Engineer: The target is the Stage 0 sporulation protein A homolog from Thermoanaerobacteraceae.

Target sequence: MSKILVVDDNKGICNLIEEIFRIDGHEVRSYTDISHFMEEIEDFVPDVGIFDLSMAKDMVKIINKVKRIHPNMKGIVMSADEPTEPLKNLPFIAKPFDILELKKLVYENLKQEMAV

Starting nanobody sequence: QVQLVETGGGLVQPGGSLRLSCTASGFELYLAMSNWVRQAPGKGLEWLSGITGPLGRTYYADSVKGRFTISRDNAKNTLYLQMNSLQPDDTAVYFCAKSTIRITSSGVVTPLDIWGQGTQVTVSS

In silico complex, binder last:
Amino acid sequence: MSKILVVDDNKGICNLIEEIFRIDGHEVRSYTDISHFMEEIEDFVPDVGIFDLSMAKDMVKIINKVKRIHPNMKGIVMSADEPTEPLKNLPFIAKPFDILELKKLVYENLKQEMAV
Amino acid sequence: QVQLVETGGGLVQPGGSLRLSCTASGFELYLAMSNWVRQAPGKGLEWLSGITGPLGRTYYADSVKGRFTISRDNAKNTLYLQMNSLQPDDTAVYFCAKSTIRITSSGVVTPLDIWGQGTQVTVSS
């Protein structure tokens, strides 16, 4: 069981990602509102965070703050275009993409196999 | 290799019942949206029913609502269509078809992309 964070302002996208990973037995929290997300992030320790770059104009700053709060979290970026610095070295997935591509990328960034 | 294979078609009398099966290989049904579509002789394609992968919600065309039931067995990776009260105008080739679940900038879309070969259903006395 791993802990997965999703931050995207589209509720349909959040719901889909929640269901895909919850079916595999993972704990998933999703947020469509940056303020609500920032109020709660200290109380949830994600193994992987999935972030939509288009959600806020300072999304780079928000992601870096979350990585400082949770230094062991692996960050993944969803974006229409390839990210530039300082996010250039994070795994990213370009929209549009098939949900199975995201699933593969998340598992590549998790430390553990599915629980026995 | 992604594949869908339909079985269970045949000849049935009016008022009768059939259950169609569609076995998927190369992907998990619960990760996709799955659909039944038919084509009657000389006619276009008619979407009948769908079941979403993640939530398992079911949807029906008005023409079959109340008579047909879509279901899925994830352990067998198999989609079913239970067809009751069959009439002659239900005669068609029945296909199962997969939708890809795709995330776009504007949300989630589910285009049909993989089709089975179809199974013939004939309703006649």

Analyst: All structures and binding outcomes here are predictions from modeled complexes, not measurements.

Engineer: Numbering sequentially along each chain, what does Y30I in the binder's CDR1 do?

Analyst: Predicted affinity is essentially unchanged. Tyrosine rests against target I23 and hydrogen-bonds to target D24, while isoleucine keeps only the nonpolar contact. That suggests the hydrogen bond adds little. The starting design remains the current lead.

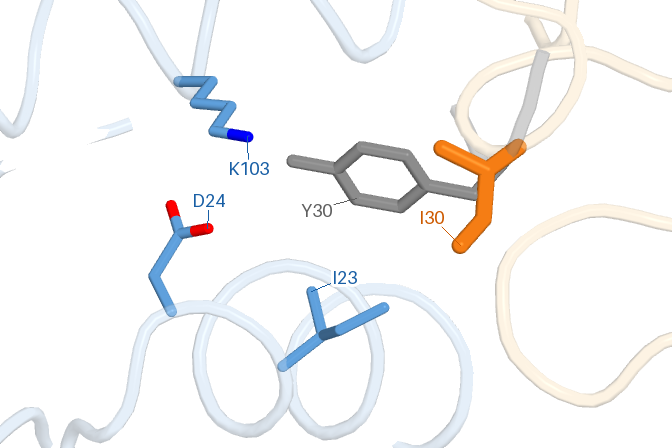
Y30I is shown near target I23, D24 and K103, with the old side chain gray, the new one orange and target residues blue. Here and below, any dashes link polar atoms that lie close in one sampled model; some don't hold up in repeat predictions, and the text doesn't count them.

Engineer: What about T100N/S105D in CDR3?

Analyst: Predicted affinity holds about level, so neither mutation is kept. Asparagine only grazes target D98, where threonine packed, and binder position 105 stays at the fringe of target A80 and K95. Binder R102 also loses its salt bridge to target D98, hinting that this charge pair is dispensable.

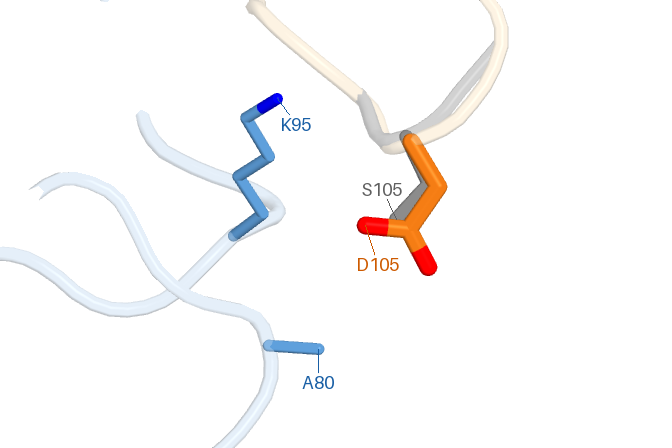
S105D is shown with target A80 and K95.

Engineer: How does T104L/S106D fare in the same loop?

Analyst: It is predicted to weaken binding. In the current lead, T104 lies against target P96 and S106 brushes target N10. The mutant cannot be placed reliably, so its contacts cannot tell us whether the added bulk or the charge matters more.

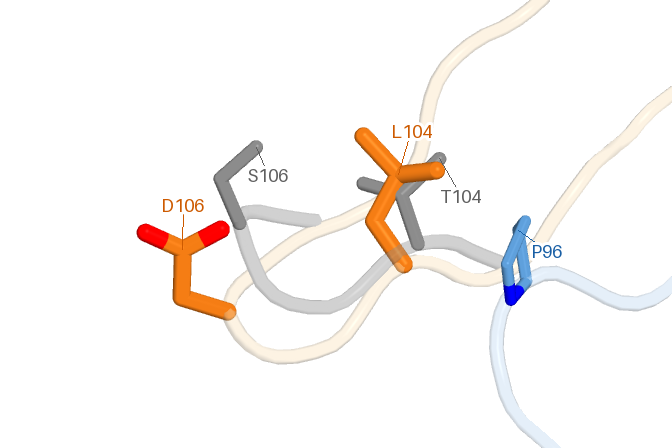
T104L/S106D is shown with target P96.

Engineer: And L31Y/L55I, across CDR1 and CDR2?

Analyst: The score is about the same, and the current lead stays. Binder position 31 trades target L100 for V116 at the target's C-terminus, while position 55 still meets target E19. Binder T100 switches from packing to hydrogen bonding with target D98, and binder R102 again loses its salt bridge without an evident net cost.

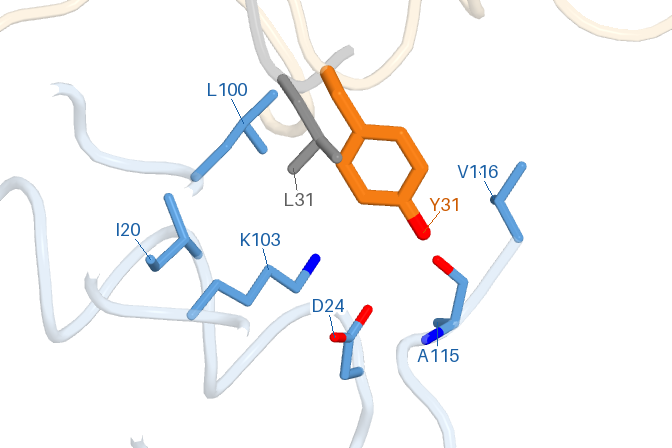
L31Y is shown with target residues including L100, K103 and V116.

Engineer: What happens with T104F/V108L in CDR3?

Analyst: Predicted affinity falls. Both mutations enlarge side chains already touching the target: threonine at target P96, and valine at the target's helical I13 and L16. Crowding is plausible, but there is no dependable model of the new contacts.

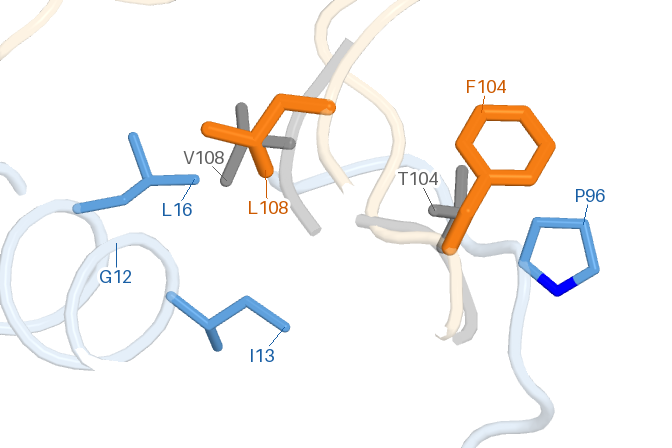
T104F/V108L is shown with target G12, I13, L16 and P96.

Engineer: How does L31I/R102G compare?

Analyst: It is far inferior by the score, with no trustworthy bound arrangement. In the current lead, L31 touches target L100, while R102 lies on target P96 and pairs with target D98. Glycine removes that side chain and may loosen CDR3, though its effect cannot be separated from that of L31I.

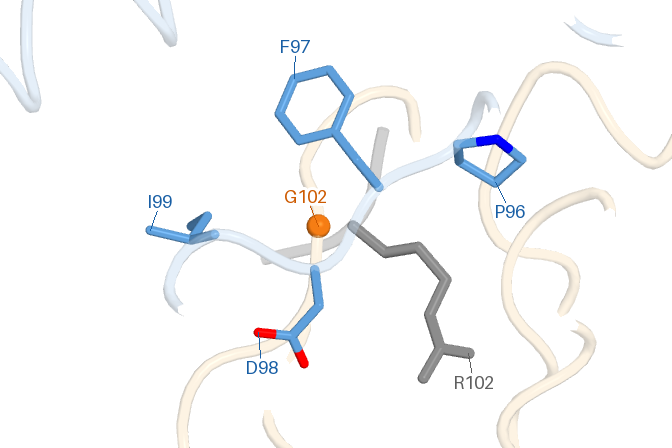
R102G is shown with target P96, F97, D98 and I99.

Engineer: What does I101Y do on its own?

Analyst: It is predicted to strengthen binding, and this mutant becomes the current lead. Like isoleucine, the CDR3 tyrosine contacts target L16 and I99 and forms a backbone hydrogen bond with the latter. Binder S106 gains a backbone hydrogen bond to target N10. The ring may cover the nonpolar patch better and help settle the loop.

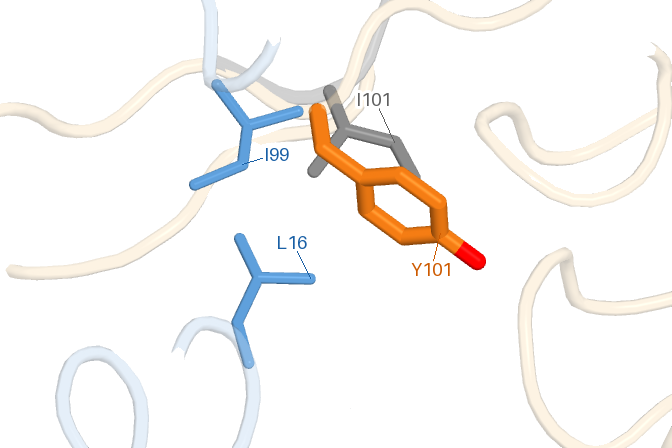
I101Y is shown with target L16 and I99.

Engineer: With Y101 carried forward, what about G107S?

Analyst: Predicted affinity decreases. This CDR3 glycine lightly touches target N10 and I13, whereas serine grazes only N10. So small a contact change explains little; perhaps the loop needs glycine's backbone freedom.

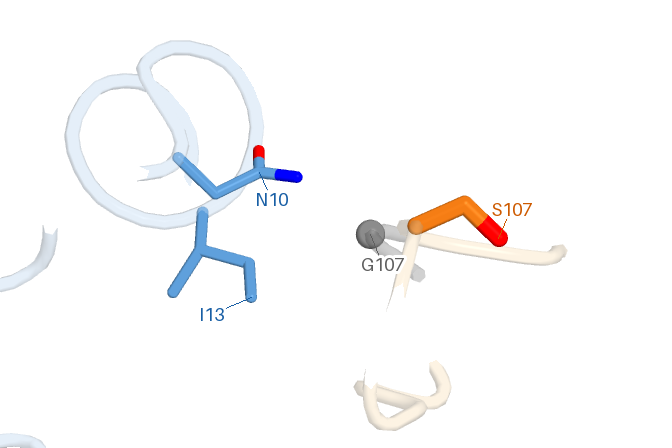
G107S is shown with target N10 and I13.

Engineer: And P54S/Y101I, which changes CDR2 and restores the isoleucine?

Analyst: That mutant is inferior by the score. Proline sat against target E19 and I20, but serine scarcely reaches target I23. Binder Y30 and L31 lose their packing, although binder L55 gains target I23. Position 101 keeps its partners, yet isoleucine was already the less favored residue there, so serine's share is uncertain.

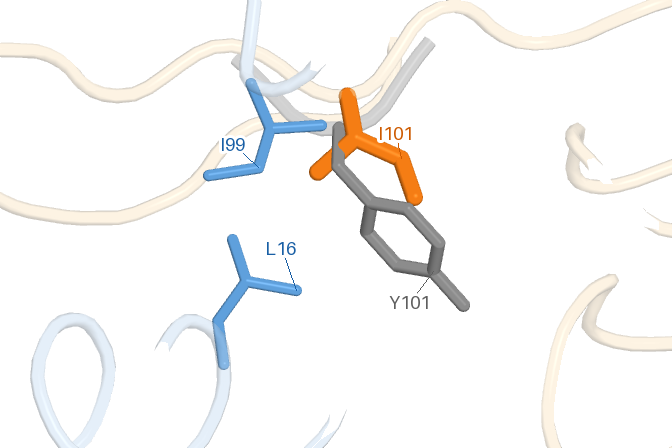
Y101I is shown with target L16 and I99.

Engineer: What follows from R102Q/I103R in CDR3?

Analyst: Predicted affinity falls sharply, and the mutant's placement is uncertain. Binder I103 normally nestles among target I13, L16, I17, K95 and F97, bonding backbone to backbone with F97. Burying arginine's charge in that largely nonpolar pocket is probably costly, though R102Q also removes the charge that pairs with target D98.

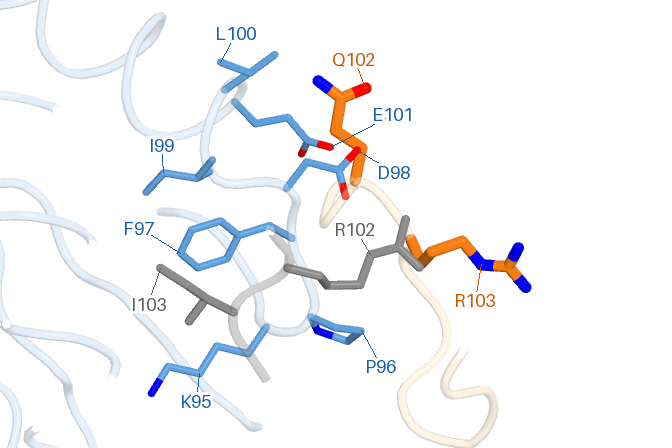
R102Q/I103R is laid onto the earlier design's pose, beside target residues K95 through E101.

Engineer: What about I103V alone?

Analyst: Predicted affinity barely moves, so the current lead keeps isoleucine. Valine, one carbon shorter, gives up target L16 and I17 but retains target I13, K95 and F97, along with the backbone bond. A smaller branched, nonpolar side chain appears sufficient.

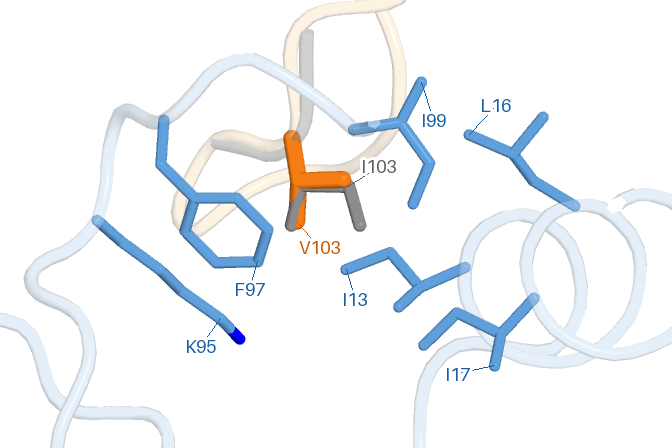
I103V is shown with target I13, L16, I17, K95, F97 and I99.

Engineer: How does L55Q/I103T do?

Analyst: It is predicted to weaken binding greatly, and no reliable complex emerges. Threonine is about valine's size but would bring a hydroxyl into the pocket by target I13 and F97, so polarity may be the problem. Replacing binder L55, which leans on target E19, could also contribute.

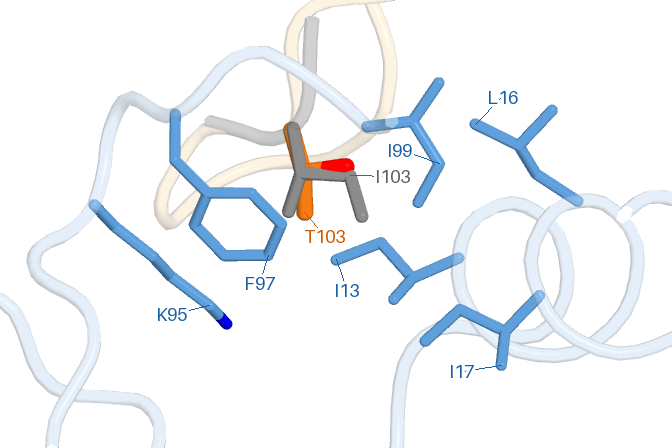
I103T is shown with target residues including I13, K95 and F97.

Engineer: And T104D by itself?

Analyst: Predicted affinity decreases steeply. Threonine packs against target P96, while the aspartate mutant has no dependable placement. A carboxylate may be poorly suited to lying against proline's nonpolar ring. Together with the leucine and phenylalanine mutants, this suggests a preference for something small and uncharged.

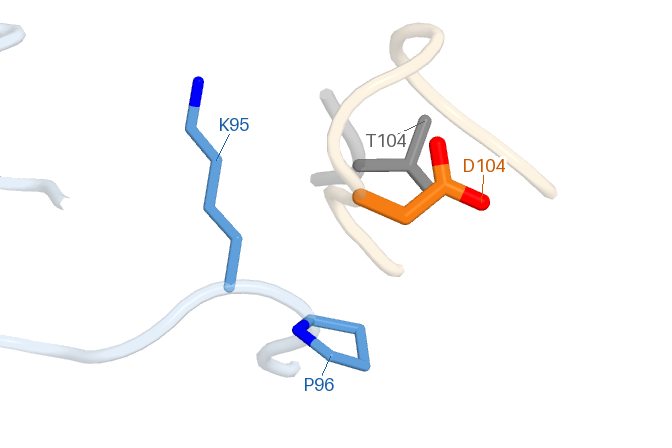
T104D is shown with target K95 and P96.

Engineer: What do two methionines, P54M/I103M, give?

Analyst: The pair is far inferior by the score, and the new contacts are unresolved. Flexible methionine might fit the pocket at target F97 less well than a branched residue, but replacing the rigid proline beside target E19 and I20 could matter too.

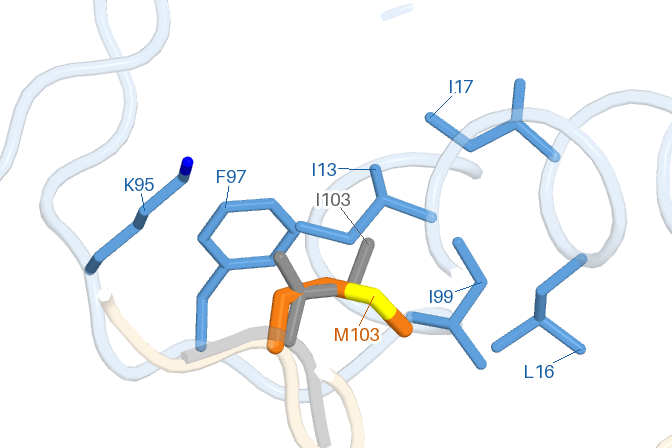
I103M is shown with target residues including I13, I17 and F97.

Engineer: How about two aromatics, P54W/R102Y?

Analyst: Predicted affinity rises, and both enter the current lead. Tryptophan keeps target E19 and I20 and extends to I23 and L100, spanning two target helices. Tyrosine lies against target F97 and D98, replacing arginine's contact with target P96 and its salt bridge. Binder I103 exchanges target L16 for I99, and binder Y30 leaves target I23. Broader packing may explain the gain, but neither mutation is isolated.

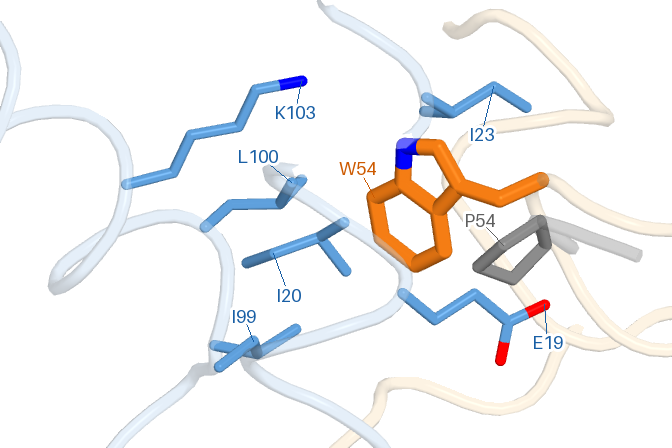
P54W is shown with target residues including E19, I20, I23 and L100.

Engineer: On that background, what does L31D/I103V do?

Analyst: Predicted affinity increases, making this mutant the current lead. Aspartate touches target L100 as leucine did. Valine sheds target I17 and I99 while keeping the backbone bond, and binder L55 gains target I23. I103V was neutral earlier, which points tentatively to L31D, but the background differs and the contacts offer no clear explanation.

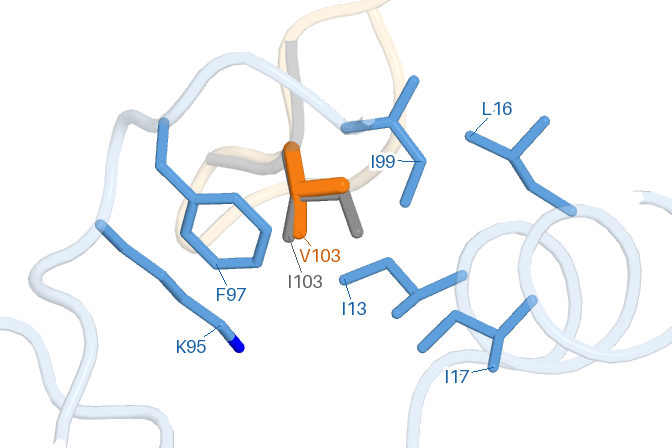
I103V is shown with target residues including I13, I17, F97 and I99.

Engineer: What about D31L/W54I?

Analyst: This pair is predicted to weaken binding substantially. The restored leucine finds no stable partner, and isoleucine meets target E19, I20 and I23 without reaching target L100. Binder L55 also loses target I23. Both mutated positions thus let go of target L100, a plausible cause that cannot be assigned to either alone.

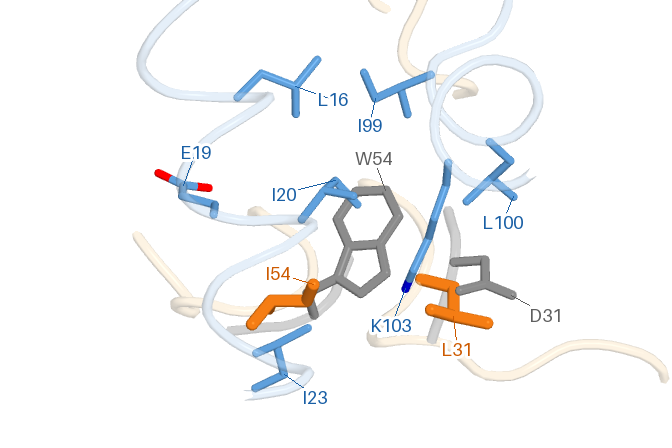
D31L/W54I is shown with target residues including E19, I20, I23 and L100.

Engineer: Which design ranks highest overall?

Analyst: The one carrying L31D/P54W/I101Y/R102Y/I103V, which is far superior to the start by the score and has a confidently modeled interface.

Final sequence: QVQLVETGGGLVQPGGSLRLSCTASGFELYDAMSNWVRQAPGKGLEWLSGITGWLGRTYYADSVKGRFTISRDNAKNTLYLQMNSLQPDDTAVYFCAKSTYYVTSSGVVTPLDIWGQGTQVTVSS

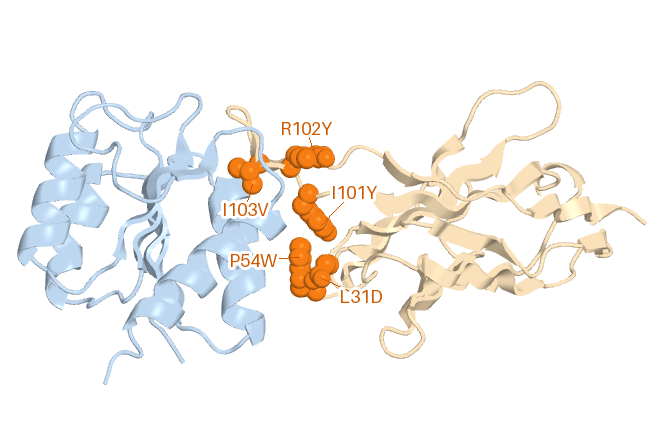
The final complex is shown with the target pale blue, the binder pale orange and side chains that differ from the start as orange spheres.

Engineer: What does this target want from a binder?

Analyst: The predictions favor a CDR3 that bonds backbone to backbone with target I99 and F97 through binder positions 101 and 103. Tyrosine is preferred to isoleucine at 101, while 103 suits a branched, nonpolar valine or isoleucine. Around them, the favored binder has Y102 against target F97 and D98, a small T104 on target P96, S106 bonded to target N10, glycine at 107, and V108 on target I13 and L16.

Outside CDR3, the predictions favor a broad aromatic at binder position 54, covering target I20, I23 and L100, with binder D31 also touching L100. Both preferences, like that for Y102, rest on paired mutations. Binder L55 and R57 engage target E19 through a backbone hydrogen bond and a salt bridge, respectively.

The predictions argue against aspartate at binder position 104 and serine at 107. With less certainty, since the mutations came in pairs, they also disfavor extra bulk at 104 and 108, glycine at 102, and arginine, threonine or methionine at 103.